The target is the Imm26 family immunity protein from Herbaspirillum chlorophenolicum.

Target sequence: MSHQHSAEFKKNRSRKIEIGDVFMLPLIDGRYAYGQVIARWRPKVICVAVFDHLANDLATTFPDVIGSVMSLPSVFVTEISGGRWPKIGNLPPIVDSRLADFAAFAQTDYVGAKIYTGSIIEALVNAFYGLADWEPYRASPGLLRSLLCHSFDEKSIQ

Starting minibinder: SIKKLKKEAKRLQKLINKNKNNKKKRKKLIKKLAKVEAEIVEKGGDPDNEDFQYESPFGSPSILREAYKEAKDPKSFVKNLLSIFFVDDD

Predicted structure:
């Protein structure tokens, strides 16, 4: 019993974040969305794909089909490294041409690039599934909608 | 004043963008920018405030919020901010 907790703590203490890592993030209603680490720009800054796919509970396995990419934001590693976004596996990373646009910021050491906290990504996902307001940041109107991939801009996402 | 500091931050941003081919000079400019940003935060506002509106030359407001997290003083804020963009001793 305590040995299982020790193994779980050892796994949770792993700070190794690798490209291809699949993780889950919590929604307000207790459901979870899926994400994948697809690039690493700096030790503390990664690109993640956030998928349009929900699970009712924290998964121990990755589904065969993840679904469409809702958002491709660059984020700080904090929620993954801290365990709020638990890693559940590793798969070949998706390929997306939009990574090249962000990669170009290497020319200024990524100064000027848009990098977000995990709380902003959670706000996006909650708004996407109708659980929260699309405009929670009065100082930054339209922020969450700006994080959606263009393929979702054409859908009714109210 | 905060207005003068924000003006200096924008000037440094322009210089950084003009020095894409000079990594050493660019790094020095980014360090100067980080110190200016620390003064802006110290004088003008708490990045954790939901009404924090400053669009930093570093990028999104989240960058200053992340650097402010666990910062104890302006020196540690600058260290945190630079650690987002650079590896130590590099």
């Amino acid at each position: 019993m305590s040995h299982q907790h020790s193994a779980e703590f050892k796994k949770n203490r792993s700070r190794k974040i690798e490209i291809g890592d699949v993780f889950m993030l919590p929604l307000i209603d207790g459901r979870y969305a899926y994400g994948q680490v697809i690039a690493r720009w700096r030790p503390k800054v990664i690109c993640v794909a956030v998928f349009d796919h929900l699970a009712n509970d924290l998964a121990t396995t990755f589904p065969d089909v993840i679904g469409s990419v809702m958002s491709l934001p660059s984020v700080f590693v904090t929620e993954i490294s801290g365990g709020r976004w638990p890693k559940i596996g590793n798969l070949p990373p998706i390929v997306d041409s939009r990574l090249a646009d962000f990669a170009a910021f290497a020319q200024t050491d990524y100064v000027g690039a848009k990098i977000y906290t995990g709380s902003i990504i959670e706000a996006l996902v909650n708004a996407f599934y109708g659980l929260a307001d699309w405009e929670p940041y009065r100082a930054s109107p339209g922020l969450l909608r700006s994080l959606l991939c263009h393929s979702f801009d054409e859908k009714s996402i109210q | 004043s905060i207005k003068k500091l924000k003006k200096e931050a924008k000037r440094l941003q322009k210089l950084i963008n003009k020095n894409k081919n000079n990594k050493k000079k660019r790094k020095k400019l980014i360090k100067k920018l980080a110190k200016v940003e620390a003064e802006i935060v110290e004088k003008g506002g708490d990045p954790d405030n939901e009404d924090f509106q400053y669009e930093s030359p570093f990028g999104s407001p989240s960058i200053l919020r992340e650097a402010y997290k666990e910062a104890k003083d302006p020196k540690s804020f600058v260290k945190n901010l630079l650690s987002i963009f650079f590896v130590d001793d590099d």

All structures and binding effects described here, however plausible, are predictions rather than measurements.

Step 1: What do F52K and I63V do to the starting design? The binder's loop residue F52 grazes target A139, while I63, in helix 3, rests against target I115.

Result: The pair is predicted to strengthen binding, and this variant becomes the reference, the design that further mutations build on. V63 still meets target I115, K52 makes no lasting contact, and binder D51 gains a salt bridge to target R138. That bridge may explain the gain, though neither mutation can be credited alone.

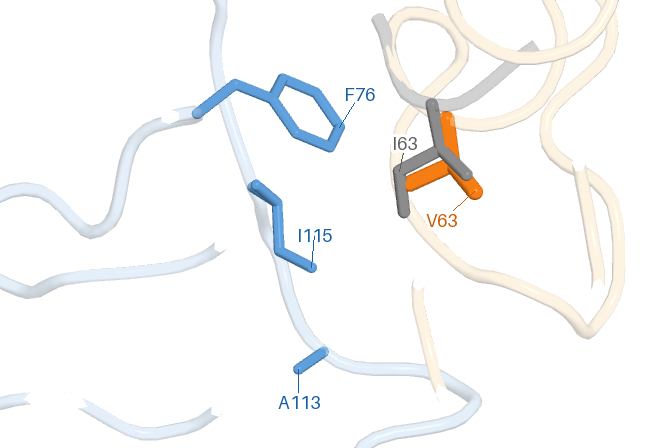
I63V, with the old side chain in gray, the new one in orange, and target F76, A113 and I115 in blue. Dashes in these pictures mark polar contacts in a single prediction; the description keeps to bonds found in a majority of the models.

Step 2: How about I84K with F86W? I84, in helix 4, lies against target F76, and F86, in the loop beyond, contacts target D109.

Result: Computed binding goes down sharply, and the binder has no reliable placement. A charged lysine is probably a poor partner for the ring of target F76, though the bulkier tryptophan may contribute.

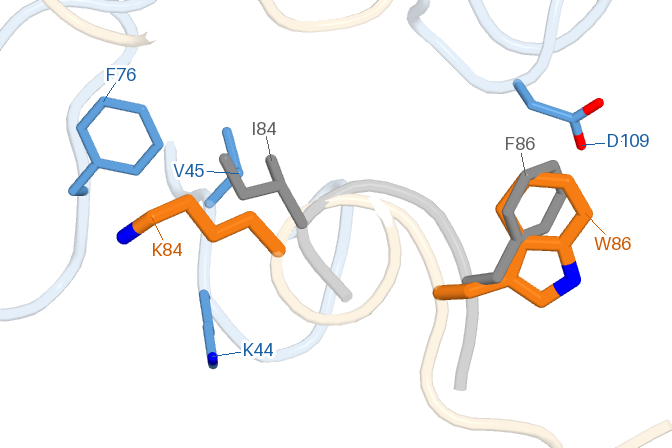
I84K and F86W, overlaid on the reference pose near target K44, V45, F76 and D109.

Step 3: What if E50Y accompanies V63A? Loop residue E50 only brushes target A139, while V63 sits against target I115.

Result: The predicted effect is strongly negative, leaving the binding geometry uncertain. Alanine may be too short to cover target I115 as valine and isoleucine do, but the tyrosine's role cannot be separated out.

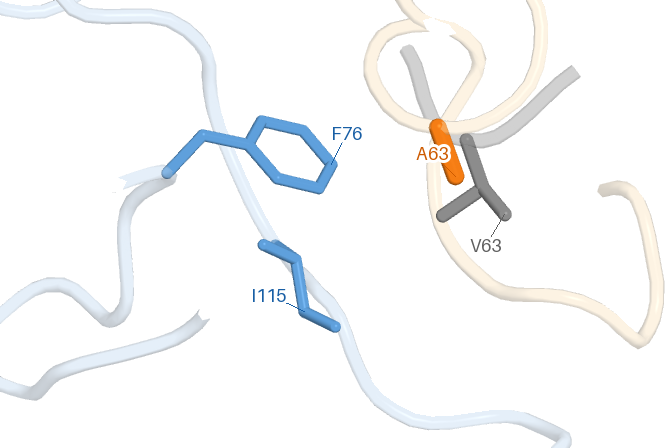
V63A beside target F76 and I115.

Step 4: What follows from E55Y, E66A and I84A? Loop residue E55 forms a salt bridge with target K114, and both E66, in helix 3, and I84 lean on target F76.

Result: This variant is predicted to bind far more weakly, with no dependable arrangement on the target. Removing a charge pair while trimming two side chains around target F76 plausibly strips away too much support.

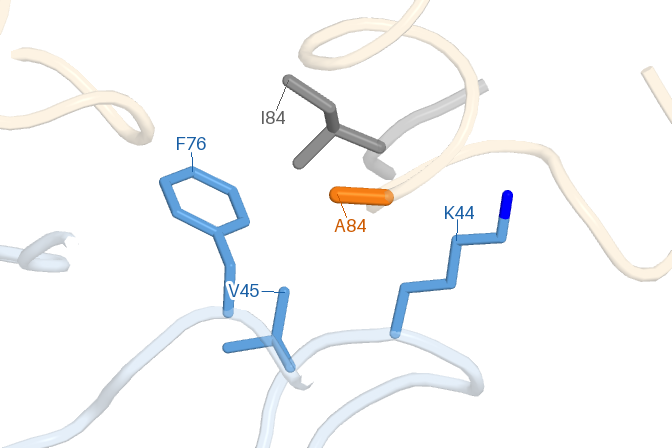
I84A near target K44, V45 and F76.

Step 5: How do R26K, S83R and F85V fare? R26, in helix 2, hydrogen-bonds to the backbone of target Q107, touches target T108 and pairs with target D109. In helix 4, S83 skims target K44, while F85 meets target Y110 and V111 and makes a backbone hydrogen bond to target R42.

Result: The calculation heavily disfavors the trio and yields no trustworthy complex. Lysine may not reproduce arginine's hydrogen bonding, valine offers less surface than phenylalanine, and R83 could repel target K44.

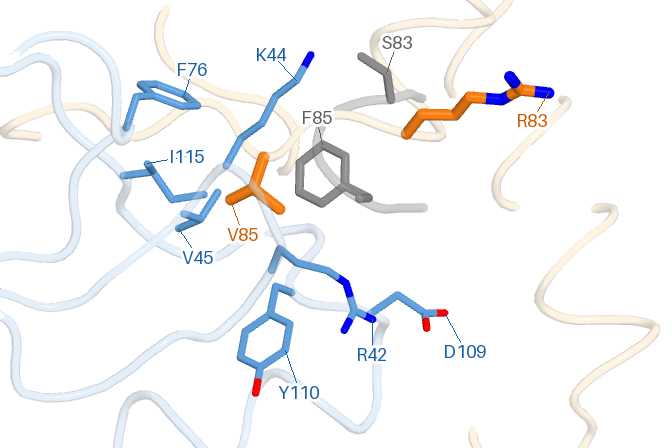
F85V and S83R, overlaid on the reference pose, with target residues including R42, K44 and Y110.

Step 6: What happens with F58S and F86R? Loop residue F58 rests on target V111 and shares a backbone hydrogen bond with target G112, and F86 touches target D109.

Result: The mutations are predicted to weaken binding greatly, and the binder's position becomes unclear. Trading two aromatic rings for polar groups may cost packing, even though arginine could in principle pair with target D109.

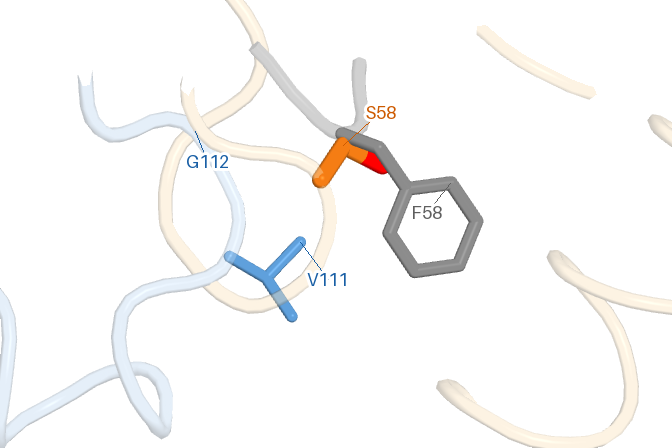
F58S, overlaid on the reference pose beside target V111 and G112.

Step 7: What about P57V and E66K? Loop residue P57 hydrogen-bonds to target G112, backbone to backbone, and E66 lies against target F76.

Result: Computed binding drops steeply, with no convincing fit. Losing proline's rigidity might loosen the loop, and reversing the charge at position 66 could also matter.

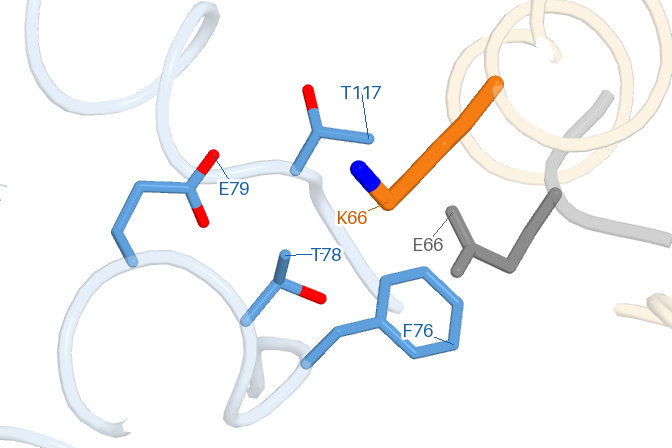
E66K among target F76, T78, E79 and T117.

Step 8: Where do F58M, S60N and R65Q lead? F58 contacts target V111 and G112. S60, in the same loop, touches target K114 and hydrogen-bonds to the backbone of target I115. R65, in helix 3, has no consistent target contact.

Result: The variant is predicted to bind more tightly and becomes the reference. M58 keeps the backbone bond to target G112 but loses the packing on target V111, N60 preserves serine's contacts, and Q65 stays unengaged. Elsewhere, binder E50 settles against target R138 and A139, while binder Q53 leaves A139. This loop adjustment may help, but the contacts do not single out a responsible mutation.

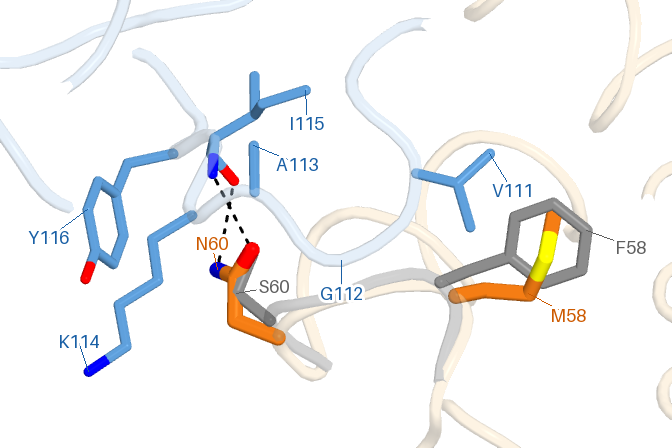
S60N and F58M along the target stretch from V111 to Y116.

Step 9: What do L33A, P57K and S62D bring? L33, in helix 2, lightly touches target V111, P57 bonds to target G112, and S62, in helix 3, sits against target Y116.

Result: The predicted effect is severely negative, and no clear binding mode emerges. Crowding a charged aspartate against target Y116 could be costly, as could losing the proline.

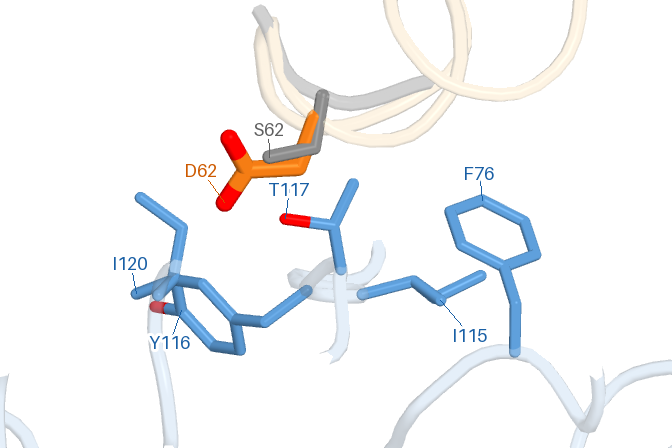
S62D near target F76, I115, Y116, T117 and I120.

Step 10: How does the reference respond to D51S and P57H? D51 holds the salt bridge to target R138, and P57 the backbone bond to target G112.

Result: Computed binding falls a long way. S51 has no stable contact, and H57 merely grazes target V111 and G112. Serine lacks the charge for a salt bridge, and proline's ring probably helps position the backbone for its hydrogen bond.

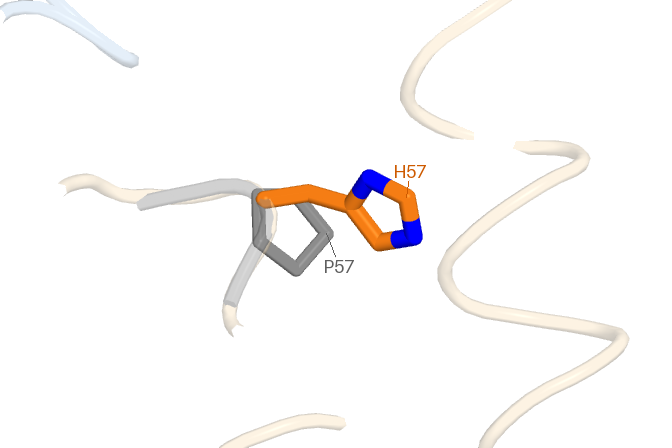
P57H, with no target residue close enough to be drawn.

Step 11: What comes of D51N, E66F and I84L? D51 pairs with target R138, while E66 and I84 both contact target F76.

Result: The combination is strongly disfavored by the calculation, which cannot place the binder with confidence. Neutralizing D51 is one likely cost, and the surface around target F76 may need particular shapes as well as hydrophobicity.

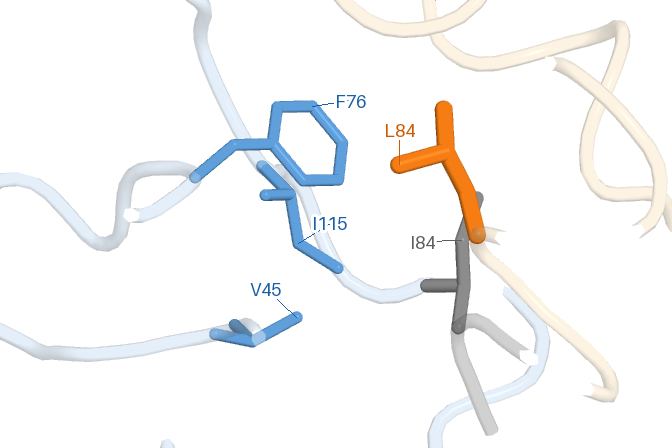
I84L beside target V45, F76 and I115.

Step 12: What is the effect of E50D with P57V? E50 now lies against target R138 and A139 and forms a salt bridge with that arginine, while P57 bonds to target G112.

Result: The pair is predicted to weaken binding substantially. D50 only brushes target A139, and V57 only skims target V111 and G112. Aspartate keeps the charge but may lack the reach, and replacing proline again coincides with losing the backbone bond.

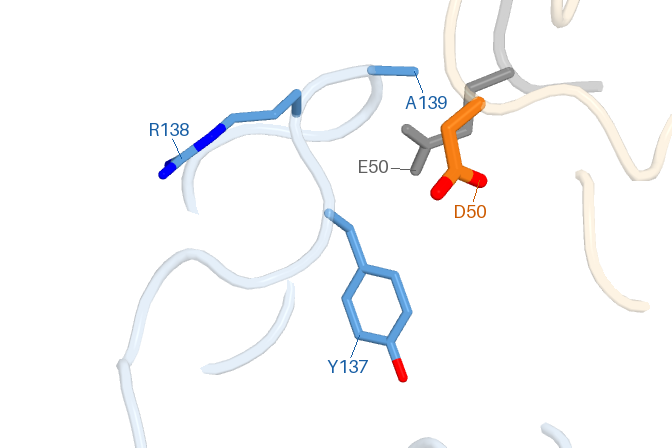
E50D near target Y137, R138 and A139.

Step 13: How do N17Q, V63T and I84L play out? N17, in helix 1, has a glancing contact with target T108, V63 meets target I115, and I84 meets target F76.

Result: The design is predicted to bind much more weakly, and its orientation is unresolved. Threonine puts a hydroxyl into a hydrophobic contact, and leucine branches differently from isoleucine, so either could spoil the fit.

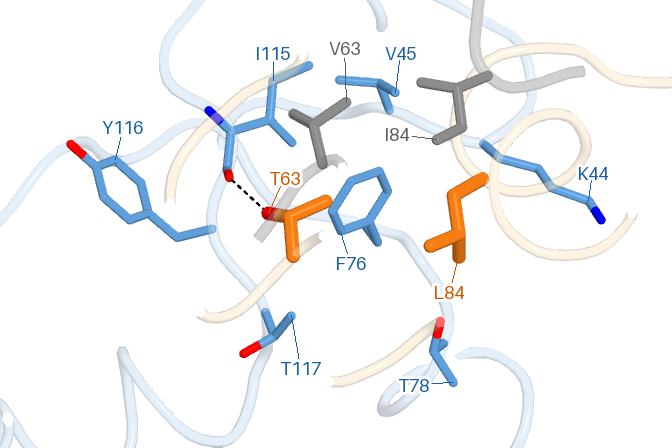
I84L and V63T, with target residues including V45, F76 and I115.

Step 14: What changes with N60D, V63M and E66Y? N60 touches target K114 and hydrogen-bonds to the backbone of target I115. V63 rests on target I115, and E66 on target F76.

Result: Computed binding plunges, with no credible docked structure. Aspartate lacks the side-chain hydrogen-bond donor that serine and asparagine share, which may matter here, and the two larger residues could crowd the interface.

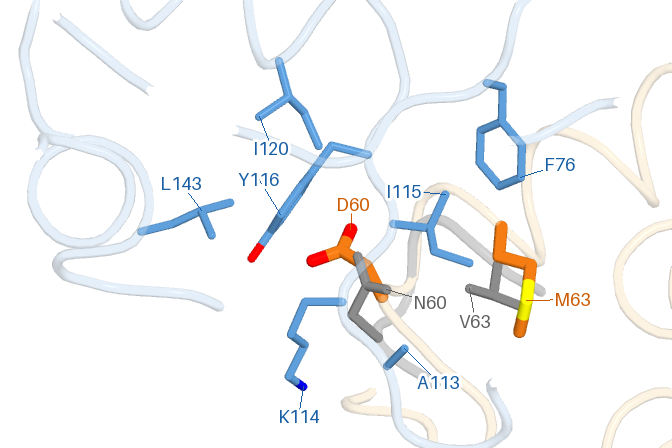
N60D and V63M, with target residues including F76, K114, I115 and Y116.

Step 15: What do E50S, F86G and V87L do together? E50 engages target R138 and A139, F86 contacts target D109, and its loop neighbor V87 rests on target P43.

Result: The predicted effect is large and negative. S50 loses the salt bridge and scarcely reaches target A139, G86 grazes target R42, and L87 lies against target D109 instead of P43. The lost charge pair and aromatic packing are plausible causes.

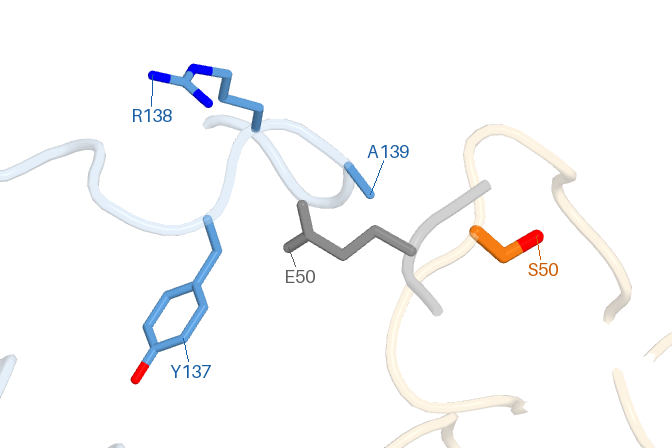
E50S near target Y137, R138 and A139.

The best design overall is the reference from step 8, carrying F52K, F58M, S60N, I63V and R65Q. It is predicted to bind far more tightly than the starting design, and its interface is modelled with confidence.

Final sequence: SIKKLKKEAKRLQKLINKNKNNKKKRKKLIKKLAKVEAEIVEKGGDPDNEDKQYESPMGNPSVLQEAYKEAKDPKSFVKNLLSIFFVDDD

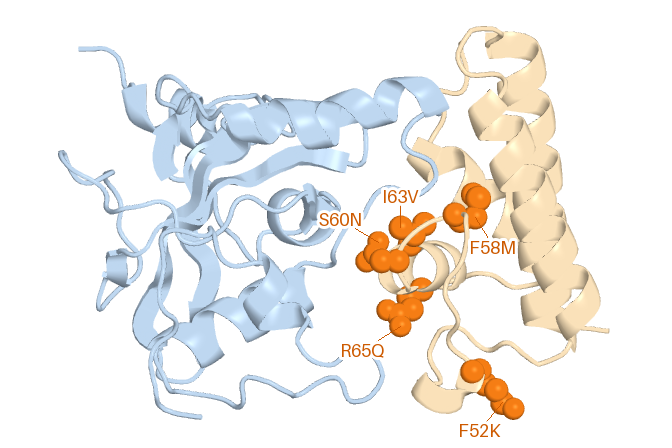
The final complex, with the target in pale blue, the binder in pale orange and side chains that differ from the start as orange spheres.

So what does this target want? The predictions favor a binder loop that hydrogen-bonds to the target's backbone, with P57 and M58 meeting target G112 and a small, neutral polar residue at 60 reaching target I115. They also favor closely fitted hydrophobic side chains: binder V63 on target I115, I84 on target F76, and F85 on target Y110 and V111. Binder S62, E66, F86 and V87 add packing around these. Complementary charges complete the interface, with binder R26 facing target D109 and binder E50 and D51 facing target R138.

Because mutations always come in groups here, the warnings are inferences. The predictions disfavor variants that replace the binder's P57, shorten or neutralize its acidic pair at 50 and 51, make position 63 tiny or polar, give up the phenylalanines at 85 and 86, or disturb E66 and I84 where they meet target F76.